Researcher: The target is a DNA-binding helix-turn-helix protein from Mitsuokella: MSVILEQLIQRRKELHISQKEVARRMKTGQTTIARIETGARSPKLETVERFAQALGCDIVLKRND

The starting antibody Fv is: VH: EVQLVESGGGLVQPGGSLRLSCAASGFTISSYGIHWVRQAPGKGLEWVAAIIPSVDTTYYADSVKGRFTISADTSKNTAYLQMNSLRAEDTAVYYCSRSDKHFILDVWGQGTLVTVSS VL: DIQMTQSPSSLSASVGDRVTITCRASQDIRKDVAWYQQKPGKAPKLLIYSASTLESGVPSRFSGSRSGTDFTLTISSLQPEDFATYYCQQENDFPFTFGQGTKVEIK

Folding the sequences together gives this model.
């Protein structure tokens, strides 16, 4: 499980948003979200970005310095 | 001190209505999820409903959808459970609880008894 | 919805015994399980969350573990104050669901 996915799961829970509601915002199925969260489905980067946007977040690069 | 205090329980006939209150102190309900969890006499815990006041989002167990409404008044730091079309199987102690960012129910009230009986 | 199947429904044990209670989730829920203790006439009290993280103030004789969709609460040396009913709860997604409970009785 990538660090970004762990952060998205934690953010969903902090916001108290159901997997169904995330799926609705992403225009996908709840089962898709559940499988992404468990690691049964490896998402494309675009999907990870849409997950973040559904939670009011952006994914950005941070320089190592 | 962080507390939740339920009130409004009592005896009601089938088909009747009752409104429960959950008054919070020591924290602001707008920063948490507020839940109702019930326990029928001699039975286990059953989650009933939740409200997230900051975004006015609600969730319900299938057993109560269409009959119960959870709401919050952040100015009074209080959540409510409006229970309509009550049935005998709704008889239970109703606990109010809060959830933090981990979806855990870390603070519970003492419970209020609702009895639905002819 | 995620069902939590808890076992046993009851058990009797002596002070000092090691007690083990299990819950099985109907699907993969990651480590998203909390355990609660409820004494007669009282509200439940949170013991463990995220499968194995001990809540502040809970005695270290309580521990939790996970194997796939199977979750275990262990009391390493049962004390007189531990007679109670214990519940697991999935903390993965709404609607929240509980196991049916395990009553622990002290001999």

Where do they meet?

Modeller: Around target R12 and K13 on a helix, the loop H16 to S18, and nearby helical residues including E6, Q19 and T38. H: and L: mark the antibody's heavy and light chains, each numbered sequentially; target residues have no prefix. All structures and binding effects here are computed, not measured.

Researcher: What does H:Y59R do in CDR-H2?

Modeller: It is predicted to bind worse. Tyrosine hydrogen-bonds to the backbone of H16 and S18, arginine to that of L15 and H16. The pose shifts, and H:S99 and H:D100 lose hydrogen bonds to H16, which may outweigh new contacts elsewhere.

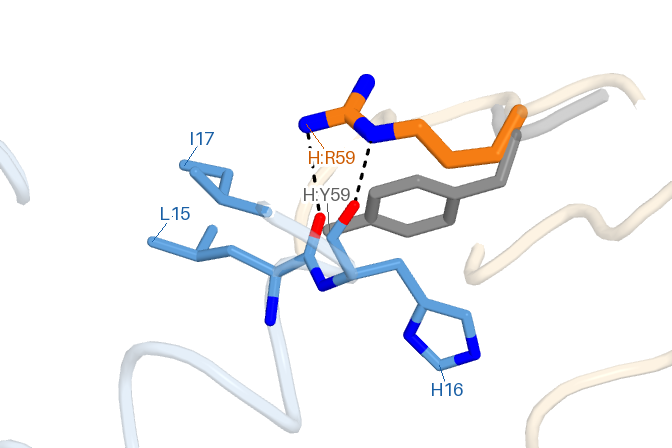
H:Y59R near L15, H16 and I17, with the old side chain gray, the new orange and target residues blue. Here and below, any dashes link polar atoms that lie close in one sampled model; some don't hold up in repeat predictions, and the text doesn't count them.

Researcher: And H:S99G in CDR-H3?

Modeller: Predicted binding is worse. Serine hydrogen-bonds to H16 through both backbone and side chain. Glycine keeps no steady contact and the pose changes, suggesting that serine helps position H16.

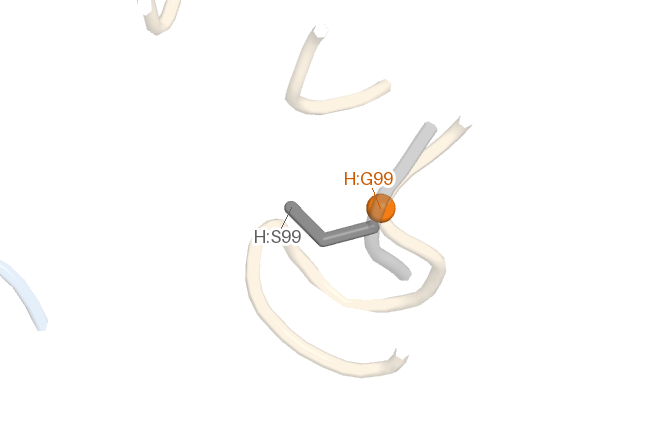
H:S99G, with no target residue near enough to draw.

Researcher: What about H:S99H with L:D93W in CDR-L3?

Modeller: This variant is predicted to bind far worse, with no reliable pose. It removes the hydroxyl that bonds to H16 and the carboxylate that pairs with R12. Either loss, or the added bulk, could be responsible.

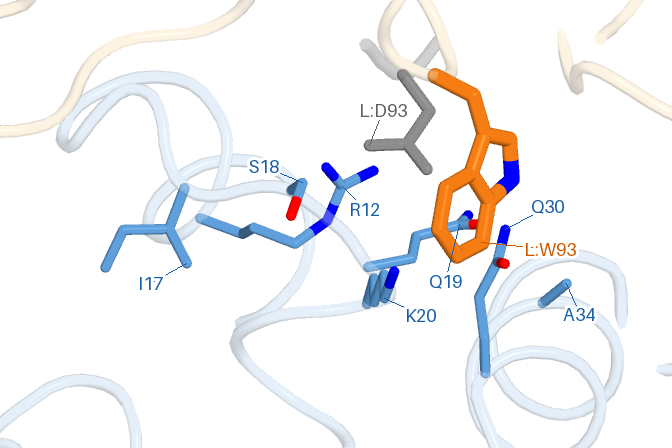
L:D93W on the earlier pose, near R12, S18 and Q19.

Researcher: L:D32M in CDR-L1 with L:F94V in CDR-L3?

Modeller: Far worse binding is predicted, and the placement is uncertain. Methionine cannot reproduce aspartate's salt bridge to K13, and valine lacks the ring that lies against H16 and S18. Their effects cannot be separated.

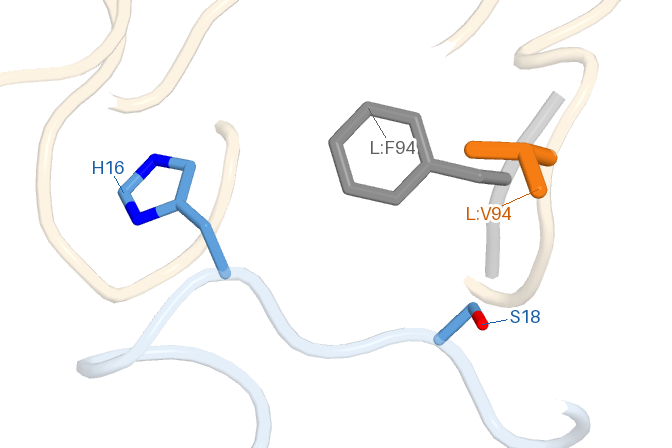
L:F94V on the earlier pose, beside H16 and S18.

Researcher: And L:D93M alone?

Modeller: It is predicted to bind far worse. Aspartate pairs with R12, contacts S18 and hydrogen-bonds to the Q19 backbone. Methionine yields no dependable pose, probably because a nonpolar side chain cannot satisfy this polar patch.

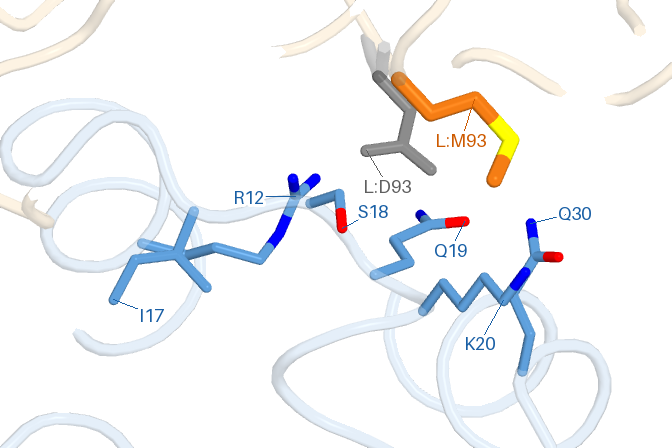
L:D93M on the earlier pose, near R12, S18 and Q19.

Researcher: How does H:F103Y fare in CDR-H3?

Modeller: Worse, by the binding prediction. Phenylalanine rests against K13 and H16, whereas tyrosine leaves the pose in doubt. Its hydroxyl may be hard to accommodate there.

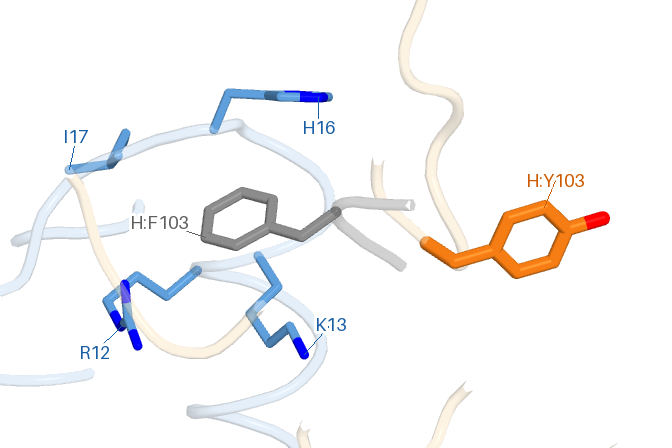
H:F103Y beside K13 and H16.

Researcher: What about H:I52V in CDR-H2?

Modeller: It is predicted to bind better and becomes the running best. Both side chains sit against H16. The smaller valine may fit more comfortably, though the contacts do not explain the gain.

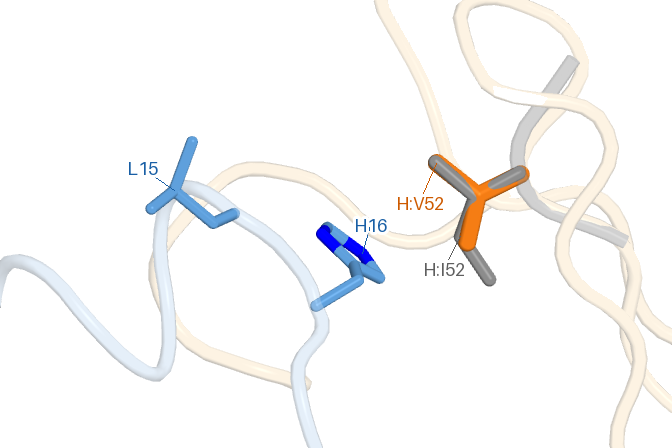
H:I52V beside L15 and H16.

Researcher: And H:G33R in CDR-H1?

Modeller: Predicted binding is far worse than for the running best. Glycine only grazes H16, and arginine gives no trustworthy pose. There is probably too little room for a long, charged side chain.

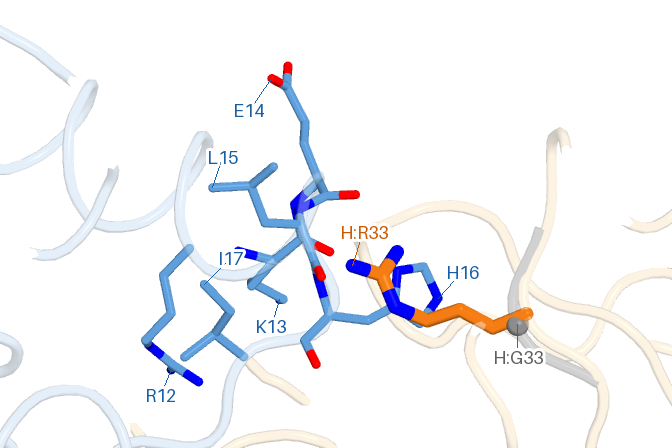
H:G33R on the earlier pose, near target residues R12 to I17.

Researcher: What does H:F103E do?

Modeller: It is predicted to bind far worse. Yet glutamate still contacts K13 and H16 and adds a salt bridge to K13, while H:K101 gains a backbone bond to E14. Losing the ring and partly burying a charge may cost more than these repay.

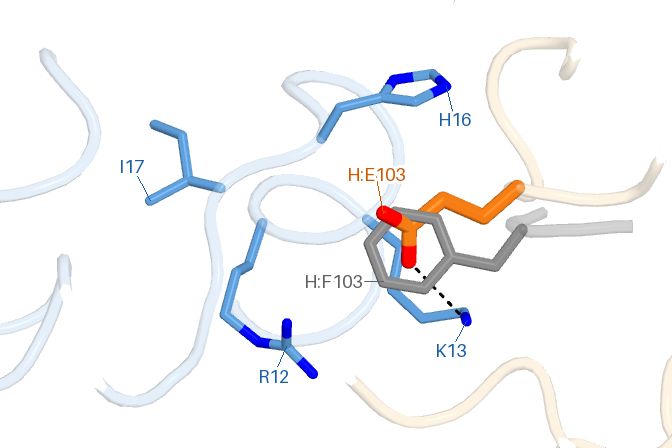
H:F103E beside K13 and H16.

Researcher: And the uncharged H:F103Q?

Modeller: Worse binding is predicted. Glutamine retains contact with K13 and H16 and hydrogen-bonds to the K13 backbone, but that seems a poor substitute for a flat, nonpolar face.

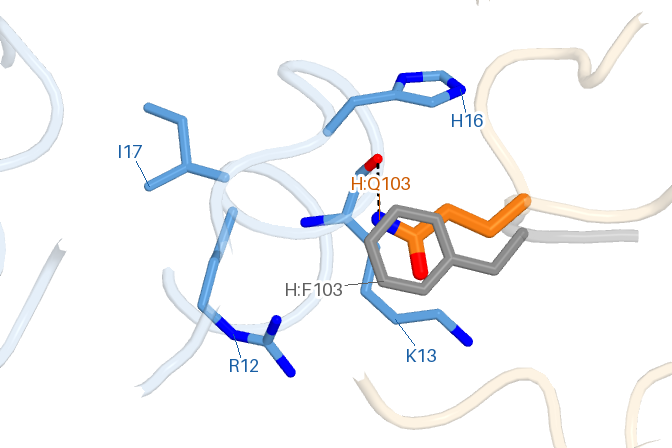
H:F103Q beside K13 and H16.

Researcher: H:Y59S with L:N92I in CDR-L3?

Modeller: Predicted binding is about the same, so neither is kept. Serine gives up tyrosine's bonds to H16 and S18, perhaps offset as H:H35 bonds to H16 and H:V55 meets L15. Isoleucine preserves asparagine's hydrogen bond to R12, which comes from the antibody backbone.

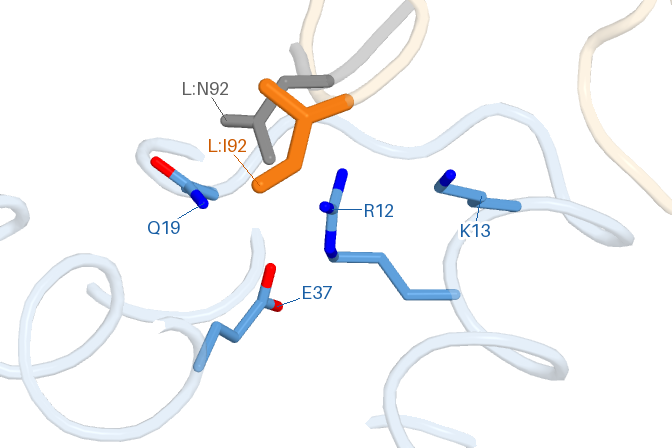
L:N92I near R12, K13, Q19 and E37.

Researcher: H:F103N with L:R30P in CDR-L1?

Modeller: The pair is predicted to bind far worse, and its pose is unreliable. It removes the ring against K13 and H16, plus the arginine that pairs with E6 and contacts I9 and T38. Either could matter, and proline may also distort the loop.

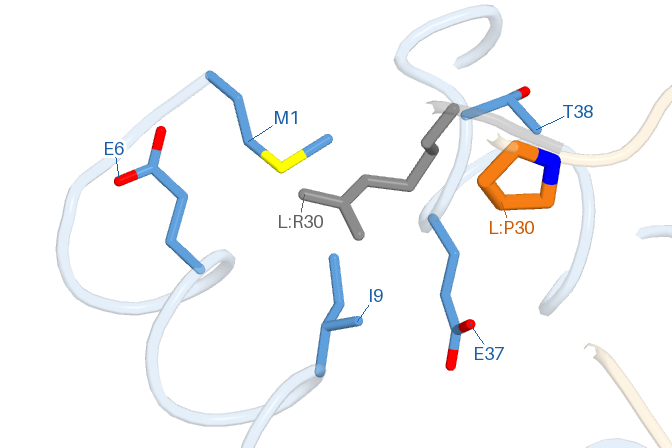
L:R30P near E6, I9 and T38.

Researcher: What about H:D100N and H:K101R in CDR-H3?

Modeller: Predicted binding is essentially unchanged, and the running best stays. Their backbones still bond to H16 and Q10 respectively, which may explain the tolerance. Arginine's added backbone bond to E14 brings no evident benefit.

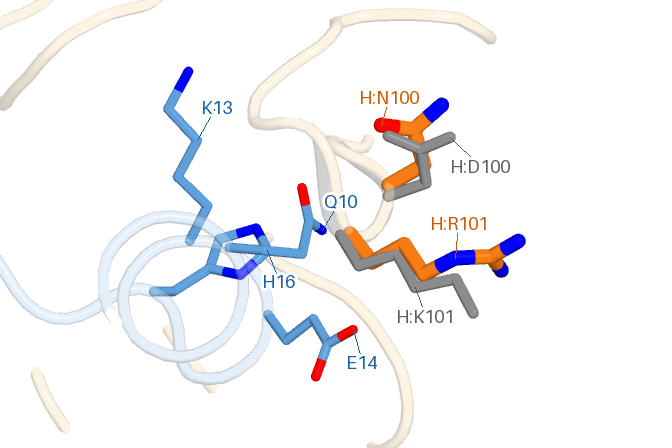
H:D100N and H:K101R near Q10, K13, E14 and H16.

Researcher: And L:D28Y in CDR-L1?

Modeller: It is predicted to bind better, and joins H:I52V in the running best. Both residues contact T38, but the ring may cover it better. Elsewhere, H:S99 settles against H16 and L:D32 against K13, while H:K101 loses Q10 and E14, L:R30 loses T38, and H:K65 nears the like-charged K20. The source of the gain is therefore uncertain.

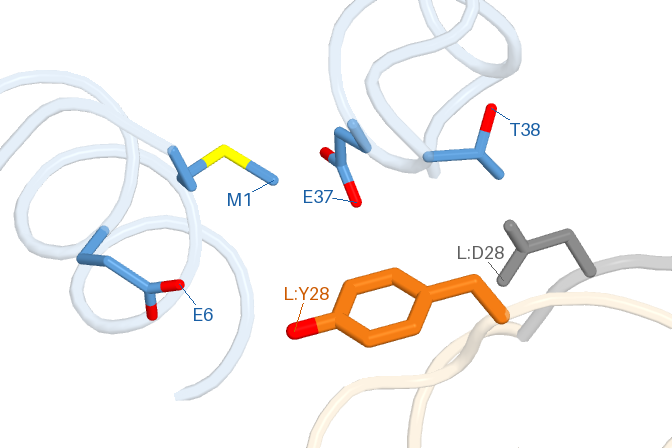
L:D28Y near E6, E37 and T38.

Researcher: How about H:F103D?

Modeller: Predicted binding is far worse, without a credible pose. Short, charged aspartate presumably cannot replace the ring's broad contact with K13 and H16.

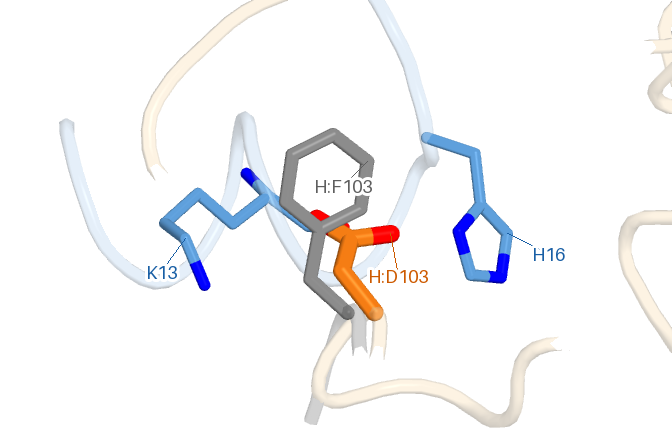
H:F103D beside K13 and H16.

Researcher: H:S99T with L:F94Y?

Modeller: Together they are predicted to bind worse. Tyrosine keeps the ring contacts with H16 and S18 and adds a hydrogen bond to H16, but threonine loses serine's bonds and only brushes H16. Its extra methyl may interfere, though neither change is isolated.

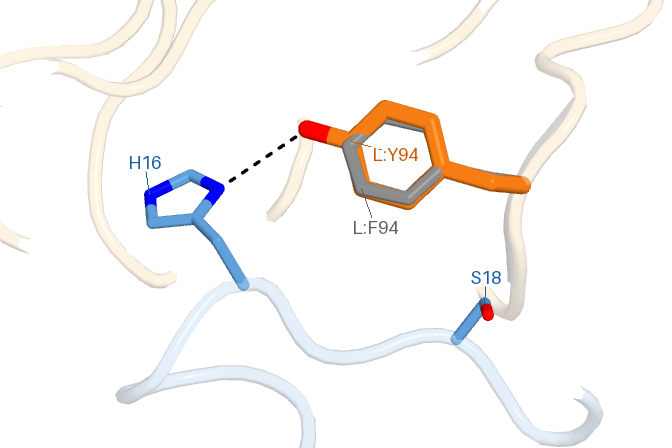
L:F94Y beside H16 and S18.

Researcher: And H:S99A with the reversion L:Y28D?

Modeller: This variant is predicted to bind far worse. Alanine scarcely reaches H16, and H:D100 loses its bond to that residue, although H:H35 gains one. Aspartate still contacts T38 but undoes a favorable change, so both changes may contribute.

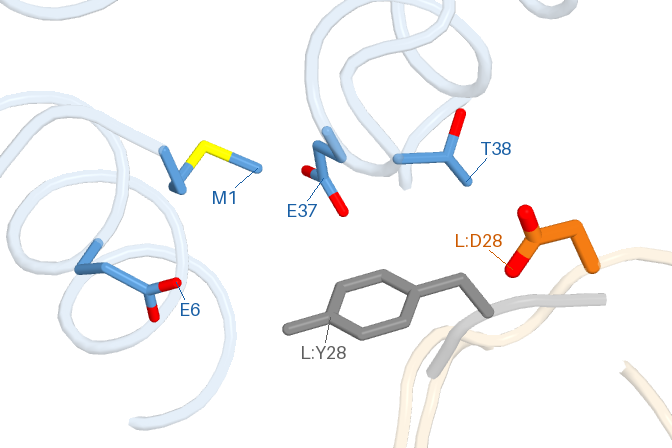
L:Y28D near E6, E37 and T38.

Researcher: What about H:V55I in CDR-H2 with H:H102K in CDR-H3?

Modeller: Better binding is predicted, and both enter the running best. Valine skims L15, while the longer isoleucine also brushes H16 and I17. Lysine, like histidine, hardly meets K13. Such faint contacts do not explain the gain or show which change supplies it.

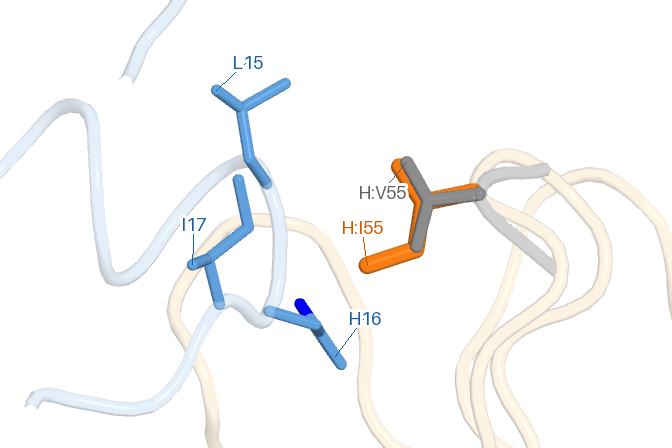
H:V55I beside L15, H16 and I17.

Researcher: Which design is best overall?

Modeller: The one carrying H:I52V, H:V55I, H:H102K and L:D28Y. It is predicted to bind far better than the start, with a confidently modelled interface: VH: EVQLVESGGGLVQPGGSLRLSCAASGFTISSYGIHWVRQAPGKGLEWVAAIVPSIDTTYYADSVKGRFTISADTSKNTAYLQMNSLRAEDTAVYYCSRSDKKFILDVWGQGTLVTVSS VL: DIQMTQSPSSLSASVGDRVTITCRASQYIRKDVAWYQQKPGKAPKLLIYSASTLESGVPSRFSGSRSGTDFTLTISSLQPEDFATYYCQQENDFPFTFGQGTKVEIK

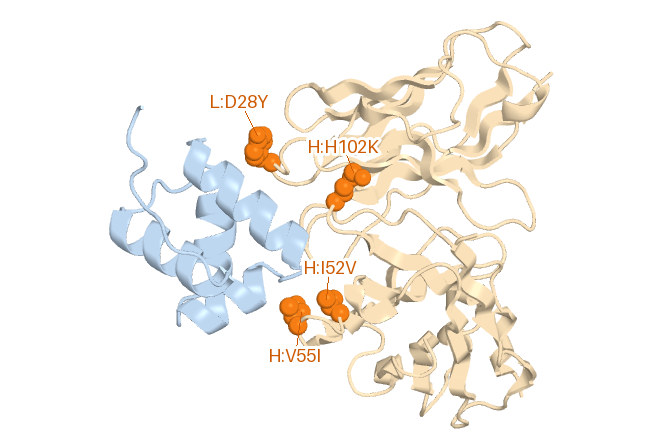
The final complex, with the target pale blue, the antibody pale orange and the changed side chains as orange spheres.

Researcher: What does this target want from a binder?

Modeller: The predictions favor surrounding H16 with a small hydroxyl at H:S99, a compact hydrophobe at H:V52 and a nonpolar ring at H:F103, which also covers K13. H:Y59 bonds to the target loop's backbone, though it appears replaceable in at least one combination. R12 is best served by acidic L:D93, and T38 by aromatic L:Y28. Acidic L:D32 at K13, basic L:R30 at E6, aromatic L:F94 at H16, and the peripheral H:I55 and H:K102 also look worth keeping, but only paired changes support them.

The predictions argue against arginine at H:G33 or H:Y59, replacing H:S99 or L:D93, and polar or acidic substitutes for H:F103, even when they add a hydrogen bond or salt bridge.